Client: The target is bacterial fluoroacetyl-CoA thioesterase: MAGLLNVGIKGESSVVVNDKNTAIAYGSGTVNVFATPAMAALMENAAISTSGPQLEAGFTTVGTQINIKHLAATPIGMKVTATAELMEIDGKRLLFKVEARDEVDLIGTGMHERYVVQSDIFIKRATDKLARK

The starting nanobody is: QVQLVESGGGVVQPGRSLRLSCAASGFTFSIKTMGWYRQAPGKQRELVASIVIRYGFINYADSVKGRFTISRDNSKNTMYLQMNSLKPEDTAVYYCATSDRYYLNLKPELHWGQGTQVTVSS

Predicted starting complex, target first:
């Protein structure tokens, strides 16, 4: 299940703001700056990159909470870097502190929760819902 | 069919730079992640840098952060690895790889190039 997960491990992920990840592109706003949902996705990717290498084969994490503030706008052409630090482990529950910075400012901060799951079992449980509709 | 051709390897002194290129063809569908791996003599192949194509997410191994930069040219299906401040520890065969999955850390089946040797020695 969980291999060498330790509180305090950190990871990061980055992206360049472009015409595909703006608020306009996501439909989440009407201005041509980095979208809040794009920032959230980058933060999740940072958390996945932090924890994933430490898990046994067949296991992954799934997101269960994202509680963040988007503090500043970032224009097209700038790099955004998100970091994730593992703050708590409680059984299969992982709690990350997440931040995002562009080339000038801290642009986002918050907490992100993920659960360790067995990939095949999780997918099957989700797809079994098709038989209940 | 997917074809990956690496270039740009060579022998350099410590502190110098190299730029690797990976030309990809035949992947007009379902390539979701591209990356660079390296294998030093006697060691297992390790991920160096990756990019998630759809979202542009970039990840680096701790040992290369701040020194290496992955990028791609959307118009040419070419991925690059700019390697600055090279150290003897960077000596390895470097491989370009692609995946039809978003997360290389789940150890997906990868399509590999043939590799290009990078040697850093004084």
């Amino acid at each position: 299940m969980a291999g060498l997960l330790n509180v305090g491990i950190k990871g990061e992920s980055s992206v360049v703001v472009n015409d595909k990840n703006t608020a306009i592109a996501y439909g989440s706003g009407t201005v041509n700056v980095f979208a809040t949902p794009a920032m959230a996705a980058l933060m999740e990717n940072a958390a996945i990159s932090t924890s994933g290498p430490q898990l046994e084969a067949g296991f992954t994490t799934v997101g269960t909470q994202i509680n963040i503030k988007h503090l500043a706008a970032t224009p097209i052409g700038m790099k955004v870097t998100a970091t994730a630090e593992l703050m708590e482990i409680d059984g299969k529950r992982l709690l990350f502190k997440v931040e995002a910075r562009d080339e000038v400012d801290l642009i986002g901060t918050g907490m992100h929760e993920r659960y360790v799951v067995q990939s095949d079992i999780f997918i099957k449980r989700a797809t079994d819902k098709l038989a209940r509709k | 069919q997917v074809q990956l051709v690496e270039s740009g390897g060579g022998v350099v002194q410590p502190g110098r730079s190299l730029r690797l290129s990976c030309a990809a063809s035949g992947f007009t569908f379902s390539i979701k992640t591209m990356g660079w791996y390296r294998q030093a003599p006697g060691k297992q192949r390790e991920l160096v840098a990756s990019i998630v194509i759809r979202y542009g997410f970039i990840n680096y191994a701790d040992s290369v952060k701040g020194r290496f930069t992955i990028s791609r040219d959307n118009s040419k299906n070419t991925m690059y690895l700019q390697m600055n401040s090279l150290k003897p520890e960077d000596t390895a065969v470097y491989y370009c790889a692609t995946s039809d999955r978003y997360y290389l850390n789940l150890k997906p089946e990868l399509h590999w190039g043939q590799g290009t040797q990078v040697t850093v020695s004084s």

Consultant: Every structure and every verdict on binding here comes from a computed prediction, not a measurement.

Client: Numbering each chain sequentially, what does the binder change N59H do?

Consultant: N59, in CDR2, hydrogen-bonds to target S13, N45, S49 and the E12 backbone. The mutant ranks far lower and cannot be placed reliably. Histidine's ring probably fits poorly where the small amide reaches its polar partners.

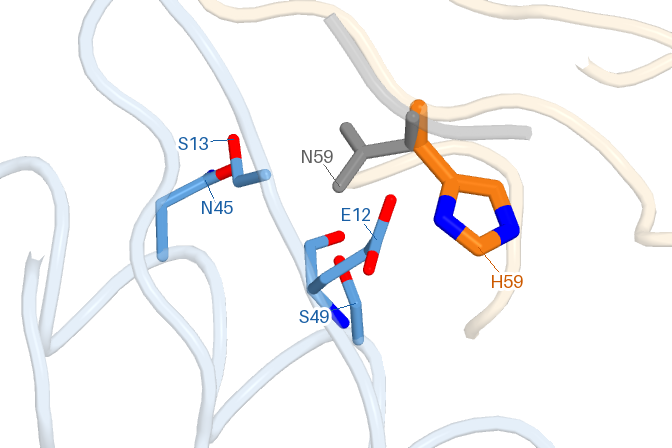
N59H beside target E12, S13, N45 and S49, with the old side chain gray, the new orange and target residues blue. Dashes in these pictures mark polar contacts in a single prediction; only those that persist from model to model count as bonds in the text.

Client: What about Y103F with K107F, in CDR3?

Consultant: Y103 rests against target I48, while K107 has no lasting contact. The predicted effect is negative, with no dependable binding geometry. Losing either the hydroxyl or the charge could be responsible.

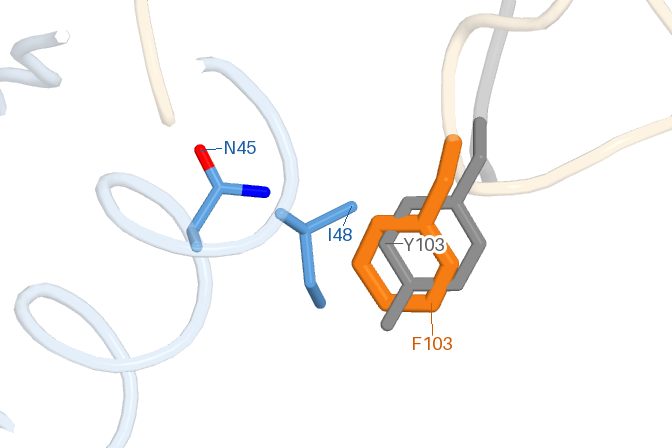
Y103F near target N45 and I48.

Client: And R101G with P108N?

Consultant: Neither CDR3 residue consistently touches the target. This mutant ranks higher and becomes the parent sequence. N108 hydrogen-bonds to the backbone of target G58. Binder N59 settles against target S13 but loses its bond to N45, and binder I58 loses its bond to S13. The loop may sit better, though neither change can be credited alone.

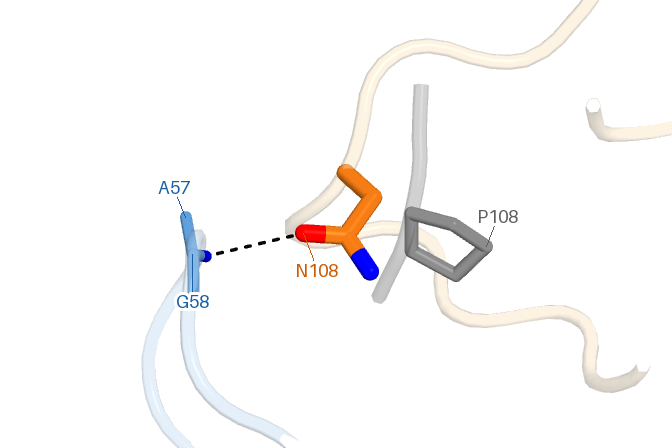
P108N near target A57 and G58, with the old binder laid onto the new pose.

Client: How do G56S and F57Y fare together?

Consultant: In CDR2, G56 grazes target S14 and V15, and F57 nestles against V15, A41, L42 and N45. The pair is predicted to be very harmful, leaving no trustworthy pose. That largely nonpolar patch may reject a hydroxyl, or serine may distort the loop.

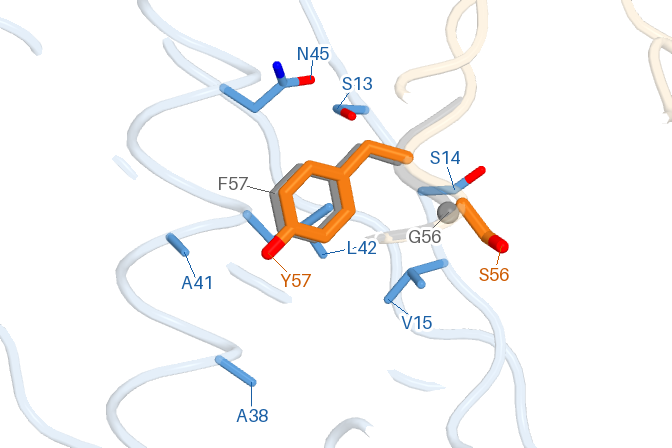
G56S and F57Y beside target S14, V15, A41, L42 and N45.

Client: What about Y55L with I58T?

Consultant: Y55 brushes target V15, and I58 bonds backbone to backbone with S14, on a target strand. The pair is predicted to be harmless, without gain, so the parent sequence stays. T58 adds a hydrogen bond to the S14 backbone and L55 still brushes V15, but framework K65 stops leaning on target E12. These effects may cancel.

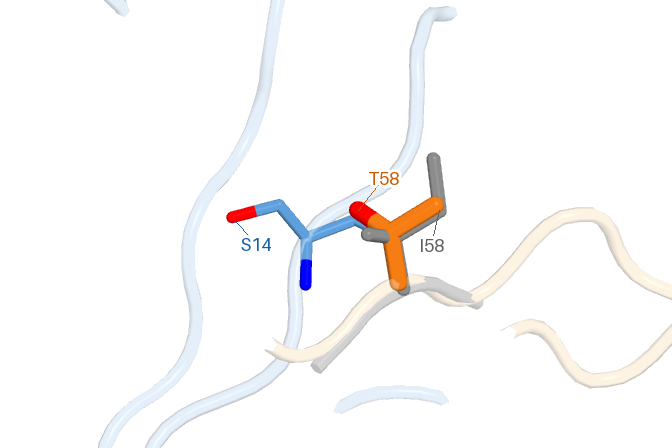
I58T beside target S14.

Client: And G56L alone?

Consultant: G56 only skims target S14 and V15. The mutant ranks lower. Leucine also reaches target N18, lightly, while binder N59 loses its bond to target E12 and K65 its packing there. Added bulk probably nudges CDR2 out of position.

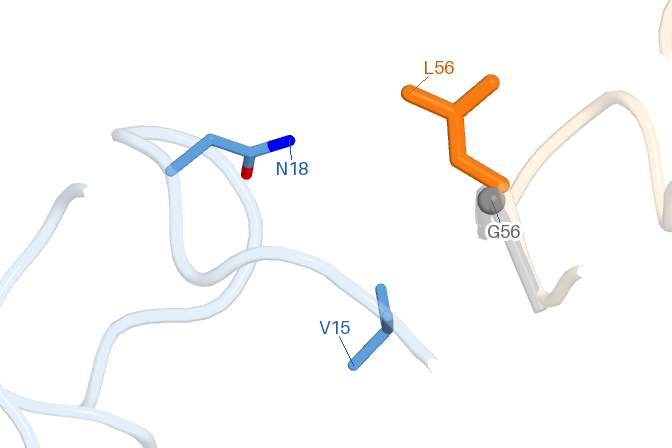
G56L near target V15 and N18.

Client: What if I58T comes with D100E?

Consultant: I58 has its backbone bond to target S14; D100, in CDR3, has no stable partner. The predicted effect is negative. T58 keeps that bond, E100 stays unengaged, and binder N59 loses its bond to target E12. Since I58T was tolerated alongside Y55L, D100E is a suspect, but an unproven one.

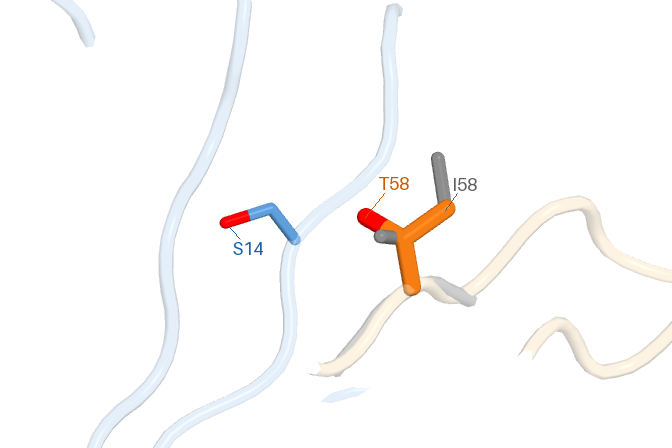
I58T next to target S14.

Client: How about G56R with I58F?

Consultant: G56 lies lightly against target S14 and V15, and I58 pairs with the S14 backbone. This mutant ranks far lower, with no convincing placement. Two large side chains plausibly crowd the approach to the strand.

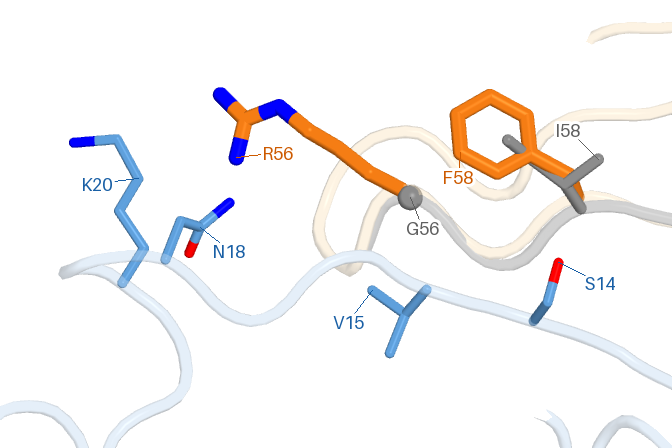
G56R and I58F near target S14, V15, N18 and K20.

Client: And I58T with N105D?

Consultant: I58 bonds to target S14, and N105, in CDR3, to the backbone of target G52. The predicted effect is strongly negative, and the pose is uncertain. Aspartate cannot donate a side-chain hydrogen bond to a backbone carbonyl as asparagine can, which may matter, although N105D is not isolated here.

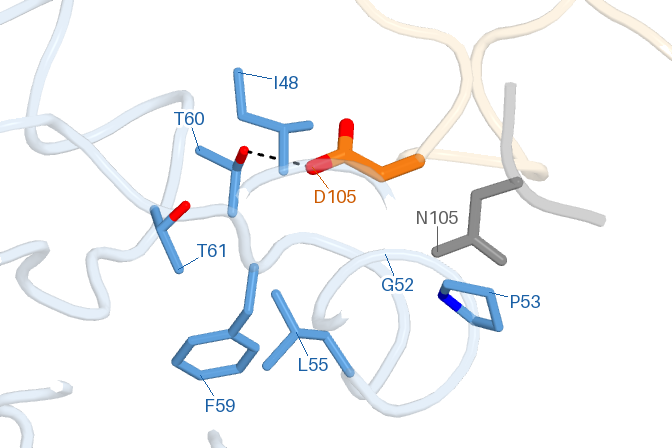
N105D near target I48, G52, P53 and L55.

Client: What does F57M do?

Consultant: F57 covers target V15 on the strand and A41, L42 and N45 on a helix. Methionine is predicted to be very harmful, and no reliable complex emerges. Being nonpolar is apparently insufficient; the patch seems to want a broad, rigid ring.

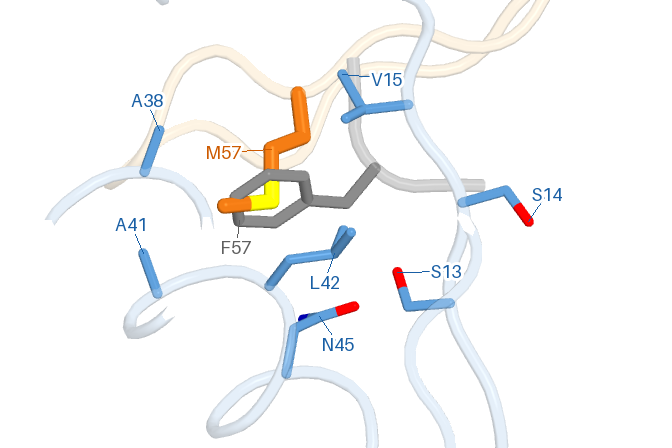
F57M among target V15, A41, L42 and N45.

Client: And Y55F?

Consultant: Y55 makes only glancing contact with target V15. The change is predicted to be helpful and joins the parent sequence. F55 touches V15 just as lightly. Binder Y103 gains contact with target S49, while N59 loses its S13 packing and S49 bond, and N105 its G52 bond. These shifts do not clearly explain the gain.

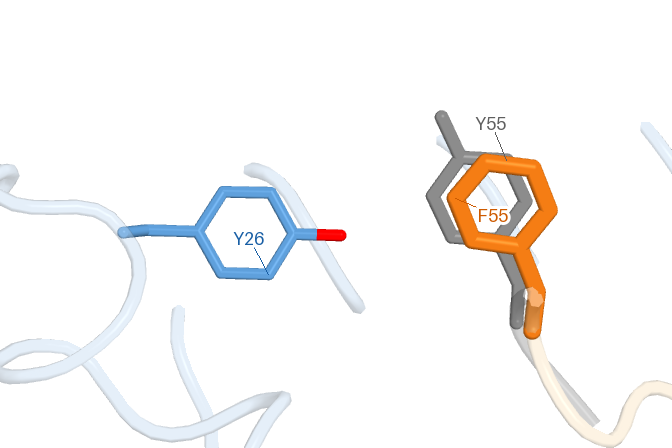
Y55F near target Y26.

Client: What about F29S with E109K?

Consultant: Neither F29 in CDR1 nor E109 in CDR3 holds a target contact. The mutant ranks higher, and both changes carry forward. The new residues also stay unengaged, though binder N59 gains a hydrogen bond to target S13. Any benefit is presumably indirect, through loop shape or charge.

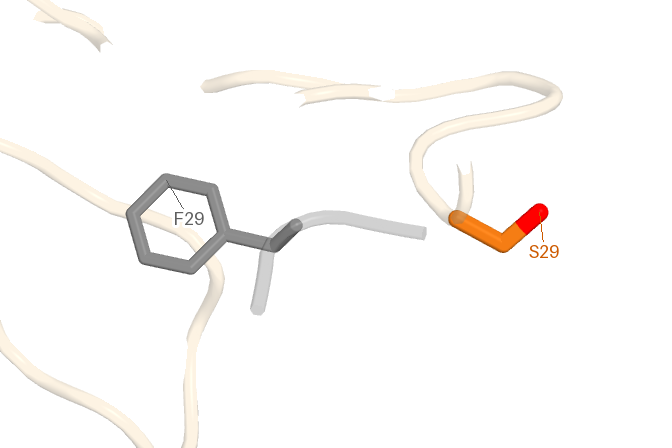
F29S, with the old binder laid onto the new pose and no target residue close enough to draw.

Client: How does I58N fare?

Consultant: I58 holds target S14 through its backbone. The mutant ranks lower, although N58 keeps that bond and adds a backbone bond to target S13. The contacts leave this unexplained; asparagine may be less suited to an extended strand conformation.

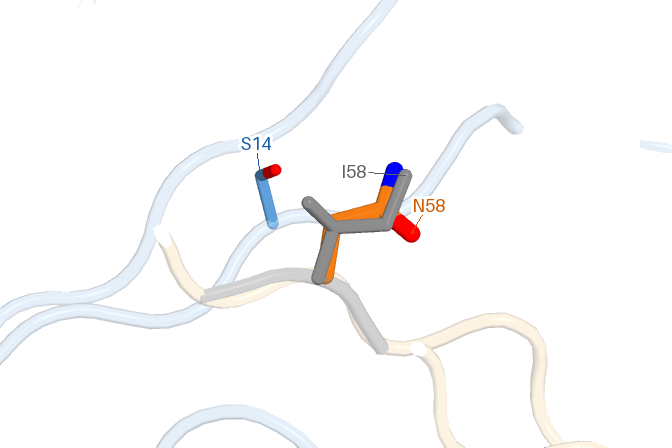
I58N beside target S14.

Client: And F57R with N59G?

Consultant: F57 sits on the target patch around V15 and L42, while N59 bonds to target E12 and S13. The predicted effect is strongly negative, without a credible pose. Putting charge on a nonpolar surface and deleting the amide could each be costly.

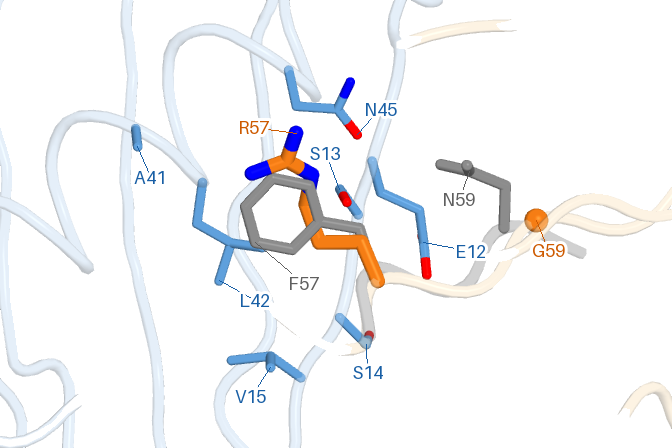
F57R and N59G near target E12, S13, V15, A41, L42 and N45.

Client: What about N59F with Y103T?

Consultant: N59 bonds to target E12 and S13, and Y103 now spans target I48, S49, G52 and P53. This mutant ranks far lower. F59 merely grazes E12, and T103 retains only I48. Binder I58 gains a bond to target S14 and K107 meets P53, but these apparently cannot replace the lost bonds and aromatic coverage.

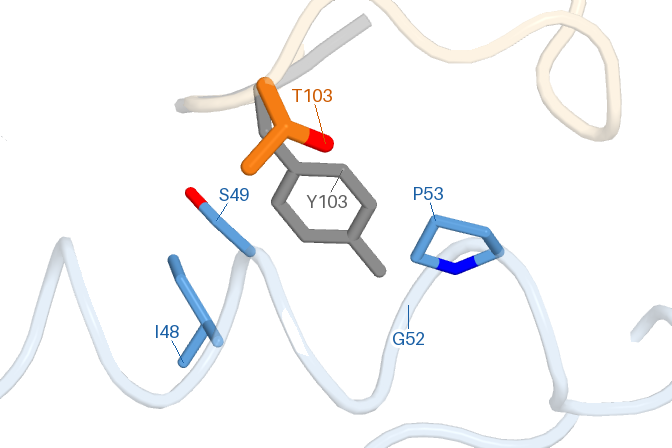
Y103T against target I48, S49, G52 and P53.

Client: And Y103T with I58Q?

Consultant: Y103 covers that same helical stretch, and I58 pairs with target S14. The combination is predicted to be harmful. Q58 keeps the pairing, T103 reaches only I48 and S49, and binder N59 trades its bond to target S13 for one to S49. Threonine is probably too short, though glutamine may contribute.

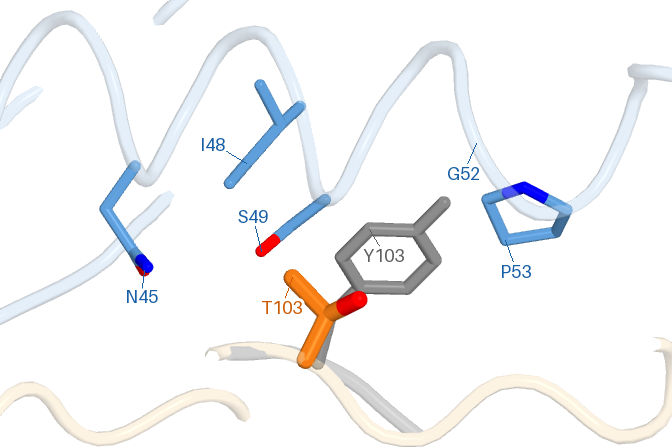
Y103T near target N45, I48, S49, G52 and P53.

Client: What does I58L do?

Consultant: I58 again offers just its backbone bond to target S14. The mutant ranks about level, so the parent sequence is kept. L58 preserves the bond and also rests against S14, suggesting that a similar aliphatic side chain serves equally well.

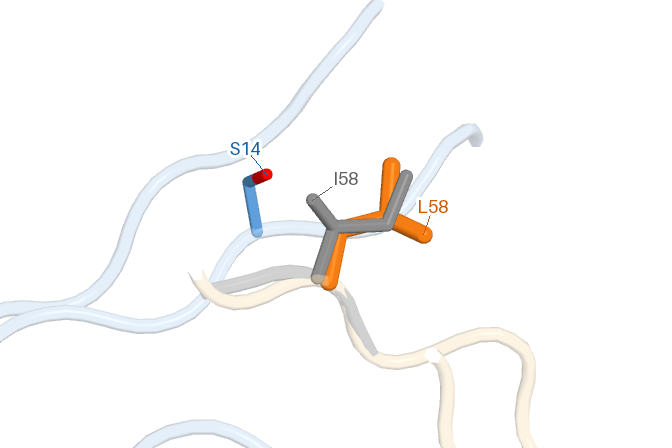
I58L beside target S14.

Client: And N105I?

Consultant: N105 now lies against target P53. The change is predicted to be very harmful. I105 contacts both G52 and P53, and binder N59 regains its S49 bond, but binder Y103 loses target S49 and G52, and Y102 loses its backbone bond to target N45. The branched side chain may displace its CDR3 neighbors.

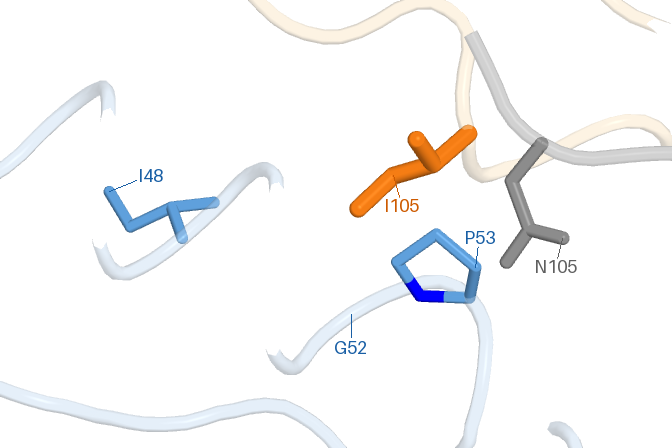
N105I near target I48, G52 and P53.

Client: Which design ranks highest overall?

Consultant: The one carrying F29S, Y55F, R101G, P108N and E109K: QVQLVESGGGVVQPGRSLRLSCAASGFTSSIKTMGWYRQAPGKQRELVASIVIRFGFINYADSVKGRFTISRDNSKNTMYLQMNSLKPEDTAVYYCATSDGYYLNLKNKLHWGQGTQVTVSS

It ranks far higher than the start, and its interface is predicted with confidence.

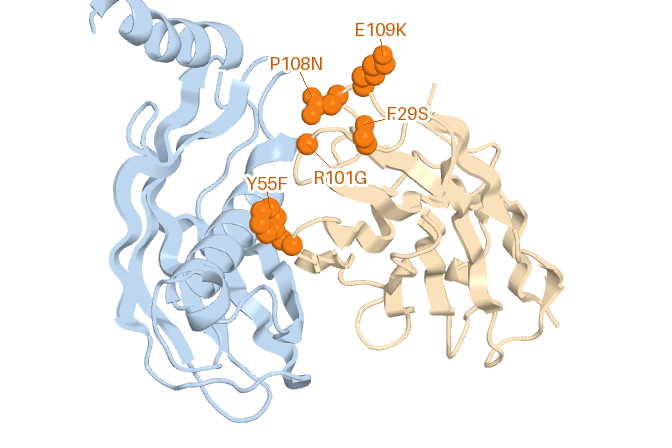
The final complex, with the target pale blue, the binder pale orange and side chains differing from the start as orange spheres.

Client: What does this target want from a binder?

Consultant: In CDR2, the predictions favor phenylalanine at 57 against target V15, A41, L42 and N45, and asparagine at 59 bonding to target E12 and S13. Between them, isoleucine or leucine at 58 suits the backbone pairing with target S14. Glycine is preferred at 56 and phenylalanine at 55, while framework K65 forms a salt bridge with target E12.

In CDR3, they favor tyrosine at 103 across target I48, S49, G52 and P53, and asparagine at 105 beside P53. Binder Y102 bonds through its backbone to target N45, and K107 to the backbones of target P53 and L55.

The predicted gains come from positions with little or no initial contact. The predictions argue against adding bulk at 56, replacing F57 or N59, shrinking Y103, or making 105 acidic or hydrophobic, although some of that evidence comes from paired changes.